Designing a minibinder for an actinomycete heme-binding protein

The target is a heme-binding protein from Actinomycetes, possibly a single domain of it.

Target sequence: MSSLTLAAAEEIIEAAHKRAQAIGKAVSVAVVDAGGFPIAIRRPDGARPLTPDIARAKAYTAAVMQRPGKMLKKWQESQPVFFSQLSQLPGAALPIMAAEGSVTVKKDGEVVGGLGIAGGTAEEDQLIAEEVLEALGYELEFAAWGVAGSPAGKDR

The 94-residue starting binder: GEEEDEEEEEEREFNKAFENFLKNVAKRFKLELKFMSPKEQIEYVKILIELLQQILKESVLNEEQAKLAKERIEALKKLLKEVEKRYKEEDEEQ

This is the structural model for those sequences.
């Protein structure tokens, strides 16, 4: 029922490309469904050839973990052997790439897909993803998490 | 106290991410199984069980993470019995 359509994926990609262009960047963008299966991947002219693969791995990671890559990055850094083992399991389709620019696509309280952006700086990739999803009316799950790197915050 | 609440919430979020990943692996794996022979299915499910058991043994997991991994292992063992039964029935028809 909550499947992300090709039309929605193309809308996200177009908005992300326009946003990146406005800051002088060429970024590859990948959109996957909630199972991590690709819907659309676009490399614009000027983007480096590896960026669509990176974008796809970022989108996959957010979708299959149901969490933004920025949140997962802390855990990957603290438990790198564990994350390496997860990437080697039968049925793991791609390496886990827990990084900025890896975000859930969430609607009506449900993660319906993943979005991956690669080609800018880490901060640029993340900002483009956030702004595009907000502008198109998707929920910014990671906004609640980004204040402290933890859901509890830092008010102690 | 408050530090314990923050650690518990972070662990809960990690456990949810881990559980979601394992569910996705199982779903994707299940899609692949229908294109495998029963013998291949048995081998593949055994490998996944063994790798999850290795993660349980060798990785630093808290009690809840270990419980989630054990639950997944039990679900895979149940699947293995179903596939083995089907393989035995097909063998006997030949």
């Amino acid at each position: 029922m909550s499947s992300l359509t090709l039309a929605a994926a193309e809308e996200i990609i177009e908005a992300a490309h326009k946003r990146a262009q406005a800051i002088g960047k060429a970024v590859s963008v990948a959109v996957v469904d909630a199972g991590g299966f690709p819907i659309a991947i676009r490399r614009p002219d000027g983007a480096r050839p590896l960026t669509p693969d990176i974008a796809r791995a970022k989108a996959y990671t957010a979708a299959v973990m149901q969490r933004p890559g920025k949140m997962l990055k802390k855990w990957q850094e603290s438990q790198p052997v564990f994350f390496s083992q997860l990437s080697q399991l039968p049925g793991a389709a791609l390496p886990i790439m827990a990084a900025e620019g890896s975000v859930t696509v969430k609607k009506d309280g449900e993660v319906v897909g993943g979005l991956g952006i690669a080609g800018g700086t880490a901060e640029e990739d993340q900002l483009i993803a956030e702004e595009v999803l907000e502008a198109l009316g998707y929920e910014l799950e990671f906004a609640a998490w980004g204040v402290a790197g933890s859901p509890a915050g830092k008010d102690r | 106290g408050e530090e314990e609440d923050e650690e518990e919430e972070e662990e809960r979020e990690f456990n949810k991410a881990f559980e979601n990943f394992l569910k996705n692996v199982a779903k994707r794996f299940k899609l692949e199984l229908k294109f495998m022979s029963p013998k291949e299915q048995i081998e593949y499910v055994k490998i996944l069980i063994e790798l999850l058991q290795q993660i349980l043994k060798e990785s630093v997991l808290n009690e809840e993470q270990a419980k989630l991994a054990k639950e997944r292992i039990e679900a895979l063992k149940k699947l293995l019995k179903e596939v083995e039964k089907r393989y035995k029935e097909e063998d006997e028809e030949q």

The target's site includes helical residues such as Val64, Met65, Trp75 and Phe82, charged Arg67 and Lys74, and loops spanning Ala34 to Phe37 and Leu89 to Ala93. All structures and binding effects here are computed, not measured. Each candidate carries binder mutations made on the running best and is compared with it.

1. What does Phe29Leu do? Prediction: it is expected to help greatly and becomes the running best. Phe29, in the binder's first helix, only grazes target Pro90, and leucine makes no lasting target contact. Elsewhere, binder Val60 gains a backbone hydrogen bond to target Gln79, while binder Glu13 and Phe14 lose some aromatic contacts. The benefit may be indirect, perhaps from how the binder's helices settle.

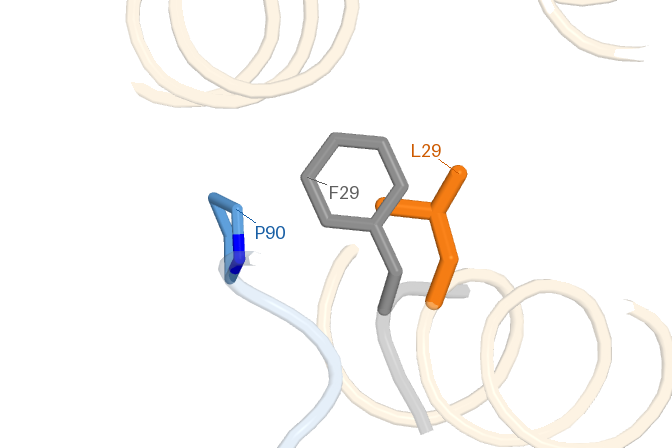
Phe29Leu beside target Pro90, with the old side chain gray, the new one orange and target residues blue. In every panel, a dashed line is a polar contact in that particular model; the text goes by what most predictions agree on, which may be fewer bonds.

2. How does Phe14Ala+Phe18Asp fare? Prediction: it is far inferior by the score. These first-helix rings cover target Lys74, Trp75, Ser78, Phe82 and Leu86, and the variant cannot be placed reliably. Lost packing or a charge against a greasy surface could each be responsible.

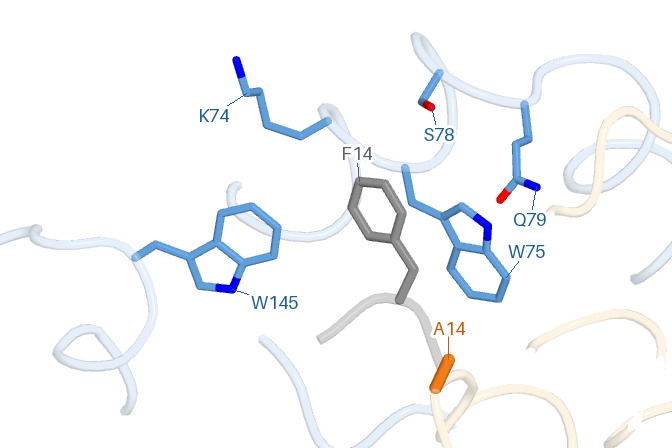
Phe14Ala, overlaid on the earlier design's pose, near target Lys74, Trp75 and Ser78.

3. What comes of Leu61Met? Prediction: it is expected to hurt badly. Both side chains rest on target Phe82 from a binder loop, so the contacts leave the drop unexplained.

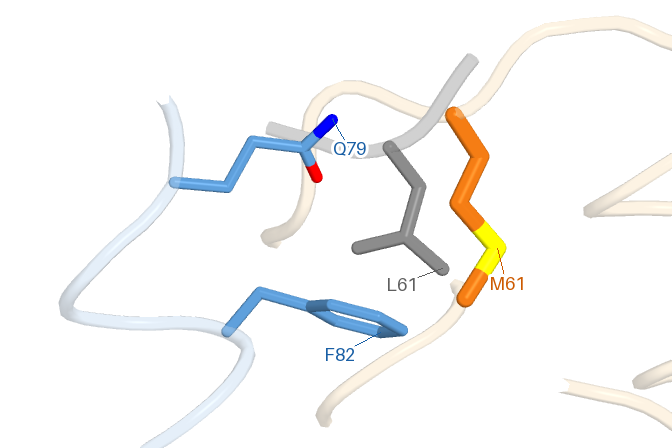
Leu61Met with target Gln79 and Phe82.

4. What about Phe14Val+Lys16Glu? Prediction: it scores about level, and the running best stays. Valine retains target Trp75 but gives up Lys74 and Ser78. In the same helix, binder Glu16 replaces a like-charge encounter with target Arg67 by a salt bridge. A loss and a gain may cancel.

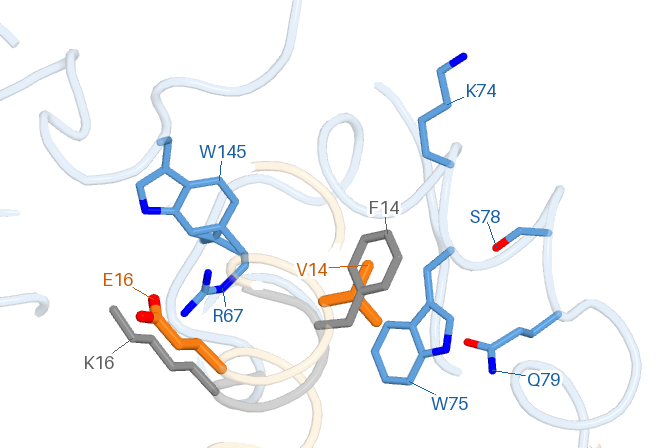
Phe14Val+Lys16Glu near target Arg67, Lys74, Trp75 and Ser78.

5. How does Arg28Tyr+Ser59Gln compare? Prediction: it is much inferior by the score, with no dependable pose. In the running best, first-helix Arg28 hydrogen-bonds to the target's Gly35 backbone and lies against Phe37, while loop residue Ser59 hydrogen-bonds to target Gln85. Either change could disturb the fit.

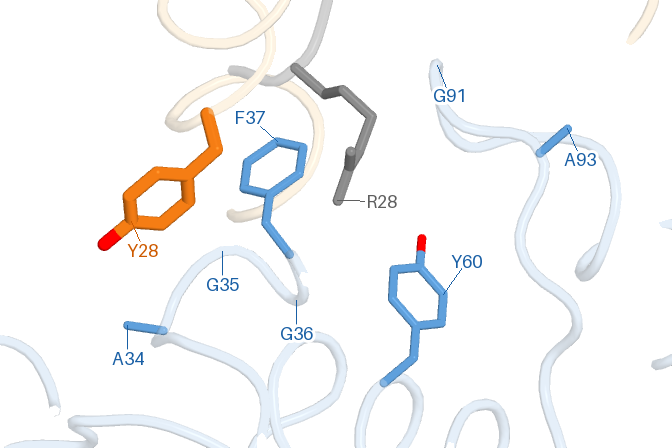
Arg28Tyr among target Gly35, Gly36, Phe37 and Gly91.

6. What follows from Val25Leu+Ile47Leu? Prediction: the pair is expected to help and is carried forward. From the first helix, Val25 reaches only target Gly91, whereas leucine also meets Leu89 and Ala92. Second-helix position 47 stays on target Pro90, and binder Arg28 adds a hydrogen bond to the target's Gly36 backbone. Fuller loop coverage is a plausible cause, though this candidate cannot apportion credit.

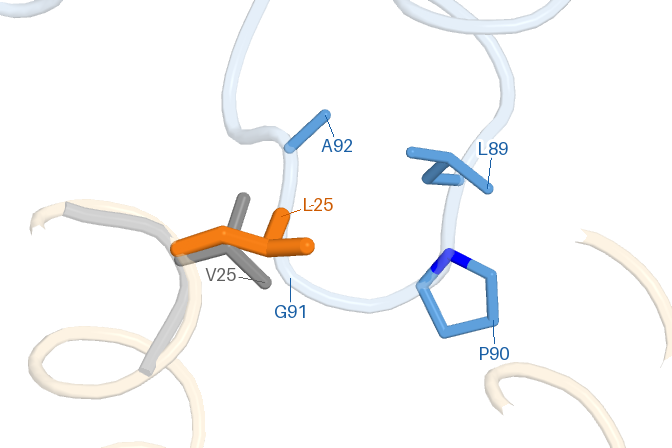
Val25Leu at the target loop from Leu89 to Ala92.

7. What is the effect of Ser59Leu? Prediction: it is expected to hurt severely. Leucine cannot make the serine's hydrogen bond to target Gln85, and the binder's placement becomes uncertain. This loop position may need a small polar side chain.

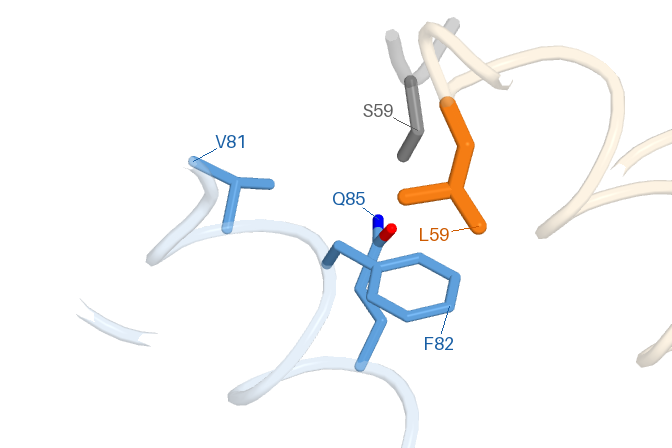
Ser59Leu near target Val81, Phe82 and Gln85.

8. Where does Ser59Ala+Gln65Tyr land? Prediction: by the score it is far inferior. Alanine removes the hydroxyl that bonds to target Gln85, and tyrosine replaces a third-helix glutamine that merely brushes target Trp75. No reliable pose emerges. This fits a role for binder Ser59, but the tyrosine may contribute.

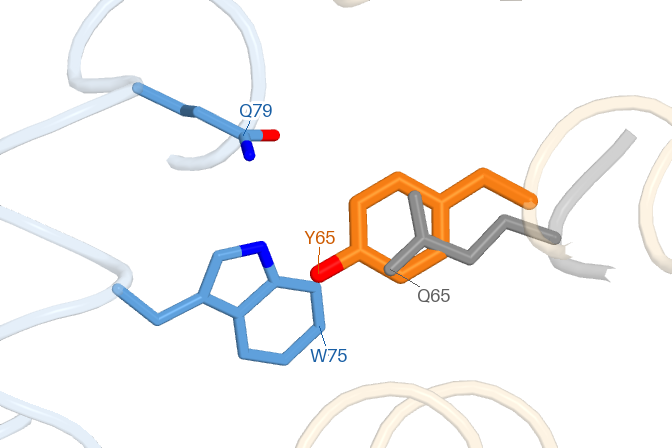
Gln65Tyr with target Trp75 and Gln79.

9. What does Leu25Gln+Glu32Lys bring? Prediction: it is expected to hurt. Glutamine abandons target Leu89, Gly91 and Ala92 and hardly reaches Pro90. Further along the first helix, Lys32 settles on target Gly91, which glutamate only skims. The lost nonpolar packing is the likelier cause.

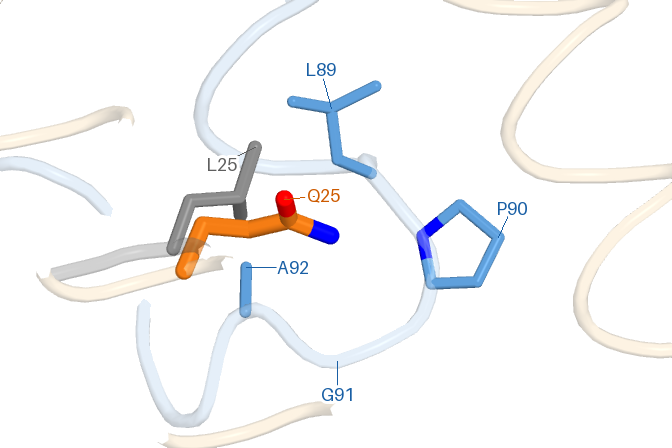
Leu25Gln facing target Leu89, Pro90, Gly91 and Ala92.

10. And Leu25Glu? Prediction: it is markedly inferior by the score. Glutamate holds no stable contact where leucine covers the target loop, and binder Ile55 loses target Leu89. A charge probably suits this nonpolar spot poorly.

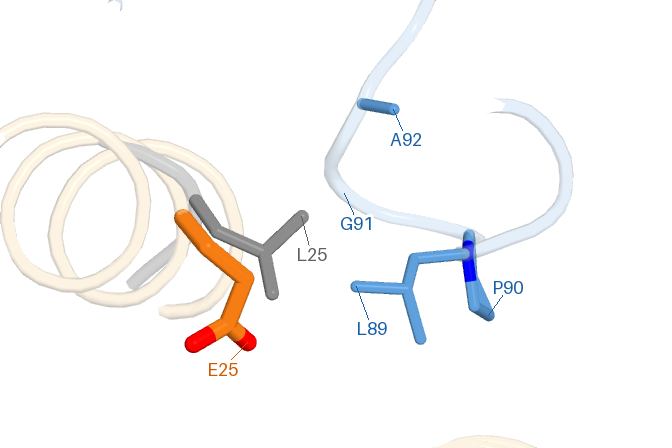
Leu25Glu by the target loop from Leu89 to Ala92.

11. How does Phe14Tyr+Lys16Glu perform? Prediction: it is superior by the score and becomes the running best. Tyrosine keeps phenylalanine's packing on target Leu72 and Trp75, while binder Glu16 forms a salt bridge with target Arg67. Candidate 4 has that bridge without a net gain, so keeping a ring at position 14 may matter, although the backgrounds differ.

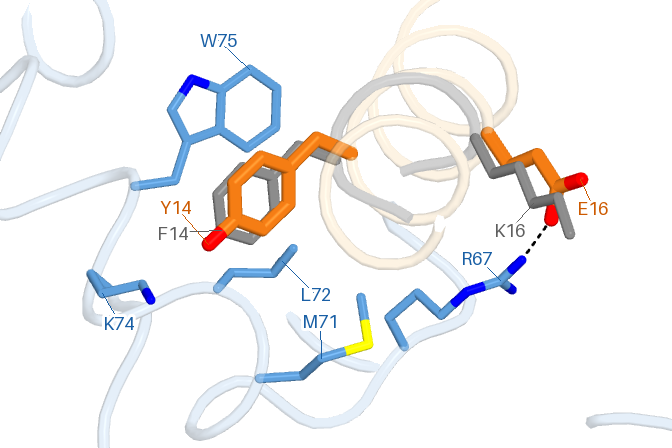
Phe14Tyr+Lys16Glu with target Arg67, Leu72 and Trp75.

12. What happens with Asn20Tyr+Glu58Leu? Prediction: the pair is expected to hurt heavily, and the model finds no convincing pose. First-helix Asn20 hydrogen-bonds to the target's Met65 backbone and touches Gln66, while second-helix Glu58 scarcely meets target Gln85. A bulky ring may not fit the asparagine's place, but neither mutation is tested alone.

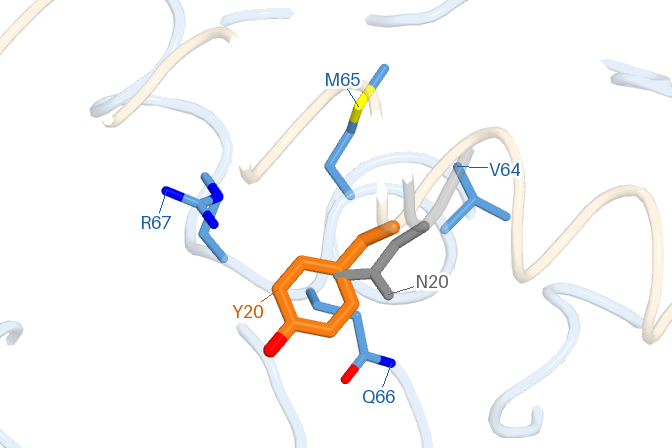
Asn20Tyr near target Val64, Met65, Gln66 and Arg67.

13. What of Glu13Lys+Tyr14Phe? Prediction: it proves far inferior by the score. Lysine forfeits Glu13's salt bridge with target Arg67 and its contact with Met71. Phenylalanine keeps target Trp75 but trades Leu72 for Phe82. Since earlier running bests carry Phe14, the charge reversal is the stronger suspect.

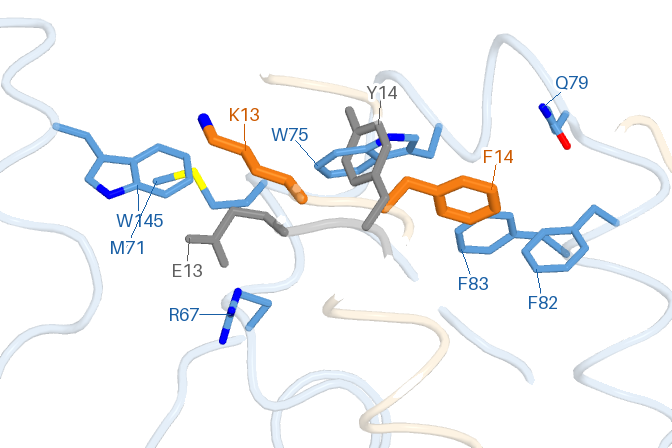
Glu13Lys+Tyr14Phe near target Arg67, Met71, Trp75 and Phe82.

14. What does Leu25Val change? Prediction: it is expected to hurt substantially. The shorter side chain retains target Gly91 but misses Leu89 and Ala92, and binder Tyr14 and Ala17 slip off target Leu72. This lone reversal supports a real contribution from Leu25 in candidate 6.

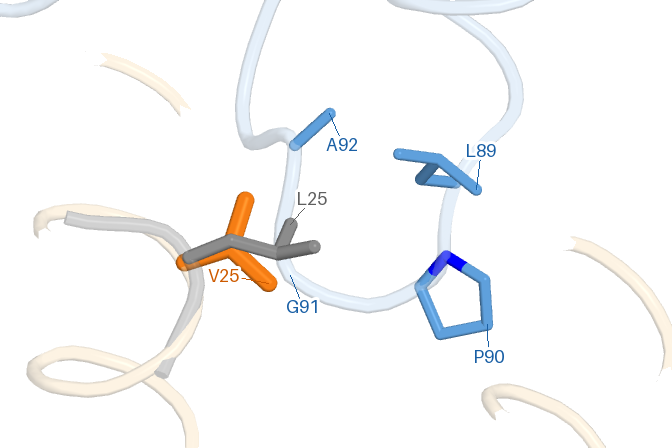
Leu25Val opposite target Leu89, Pro90, Gly91 and Ala92.

15. How does Leu48Lys+Leu52Phe turn out? Prediction: the score rates it greatly inferior. In the second helix, position 48 keeps target Pro90 but loses Leu89, while Phe52 touches both, where leucine meets only Leu89. Charge beside this nonpolar loop, or extra bulk, may unsettle the interface.

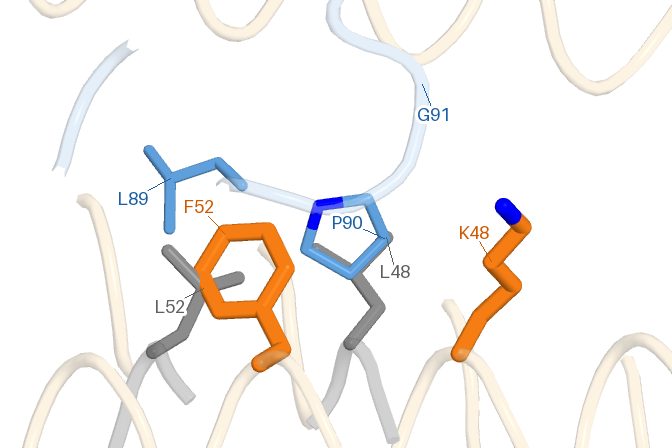
Leu48Lys+Leu52Phe with target Leu89, Pro90 and Gly91.

16. What results from Phe21Trp+Tyr44Trp? Prediction: it is expected to hurt considerably. First-helix Trp21 keeps phenylalanine's contacts with target Met65, Leu86, Leu89 and Ile96 and adds packing on Val64 and Ala92. Second-helix Trp44 stays on target Pro90 but lacks tyrosine's hydrogen bond to the Gly91 backbone. That loss, or crowding, may outweigh the wider contact.

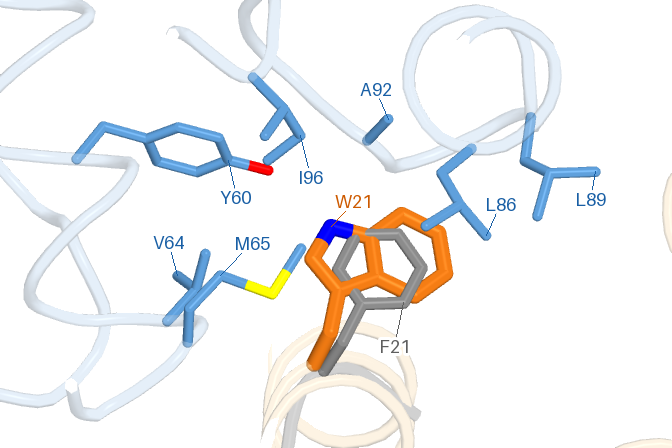
Phe21Trp among target Val64, Met65, Leu86, Leu89, Ala92 and Ile96.

17. How does Leu25Tyr do? Prediction: it is far inferior by the score. Tyrosine keeps target Leu89 and Gly91 and gains packing and a backbone hydrogen bond at Pro90, but misses Ala92. Binder Tyr14 and Ala17 also lose target Leu72, suggesting that the ring shifts the helix.

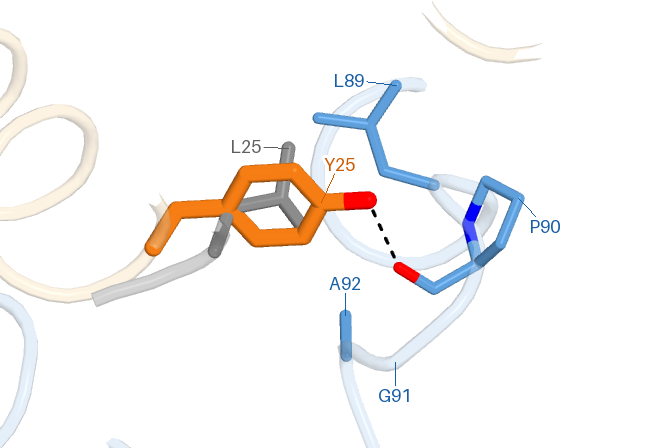
Leu25Tyr against the target loop from Leu89 to Ala92.

The overall best is candidate 11, carrying Phe14Tyr+Lys16Glu+Val25Leu+Phe29Leu+Ile47Leu. It is far superior to the start by the score, and its interface is predicted with confidence.

Final sequence: GEEEDEEEEEEREYNEAFENFLKNLAKRLKLELKFMSPKEQIEYVKLLIELLQQILKESVLNEEQAKLAKERIEALKKLLKEVEKRYKEEDEEQ

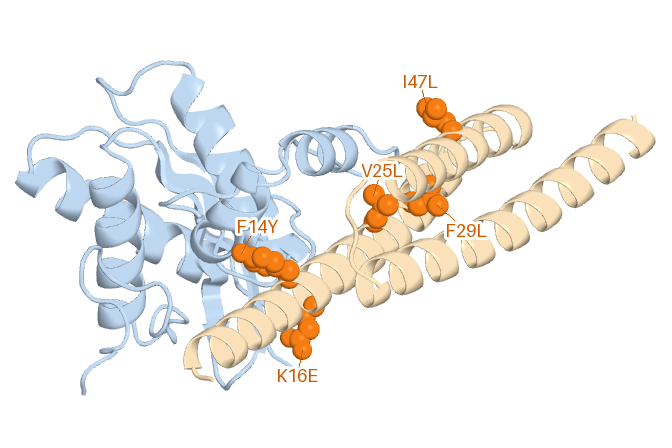
The final complex, with the target pale blue, the binder pale orange and side chains that differ from the start as orange spheres.

What does this target want? The predictions favor a well-fitted nonpolar center. Binder Phe21 lies among target Met65, Leu86, Leu89 and Ile96, and Leu25 covers the Leu89 to Ala92 loop, where shorter, bulkier and charged replacements all fare worse. Binder Tyr44, Leu47, Leu48, Leu51 and Leu52 enclose target Leu89 and Pro90. Rings at binder positions 14 and 18 cover target Trp75 and Phe82, with Leu61 also on Phe82. Just off the interface, leucine is preferred to phenylalanine at binder position 29.

Around that center, the predictions favor acids at binder positions 13 and 16 facing target Arg67, and keep Asn20, Asn24, Arg28 and Tyr44 hydrogen-bonded to the target backbone. Binder Ser59 seems worth retaining, although its bond to target Gln85 is absent from the final model. They argue against positive charge near target Arg67, charge on the nonpolar patches, and enlarging side chains just to add contacts, though several of these lessons rest on paired mutations.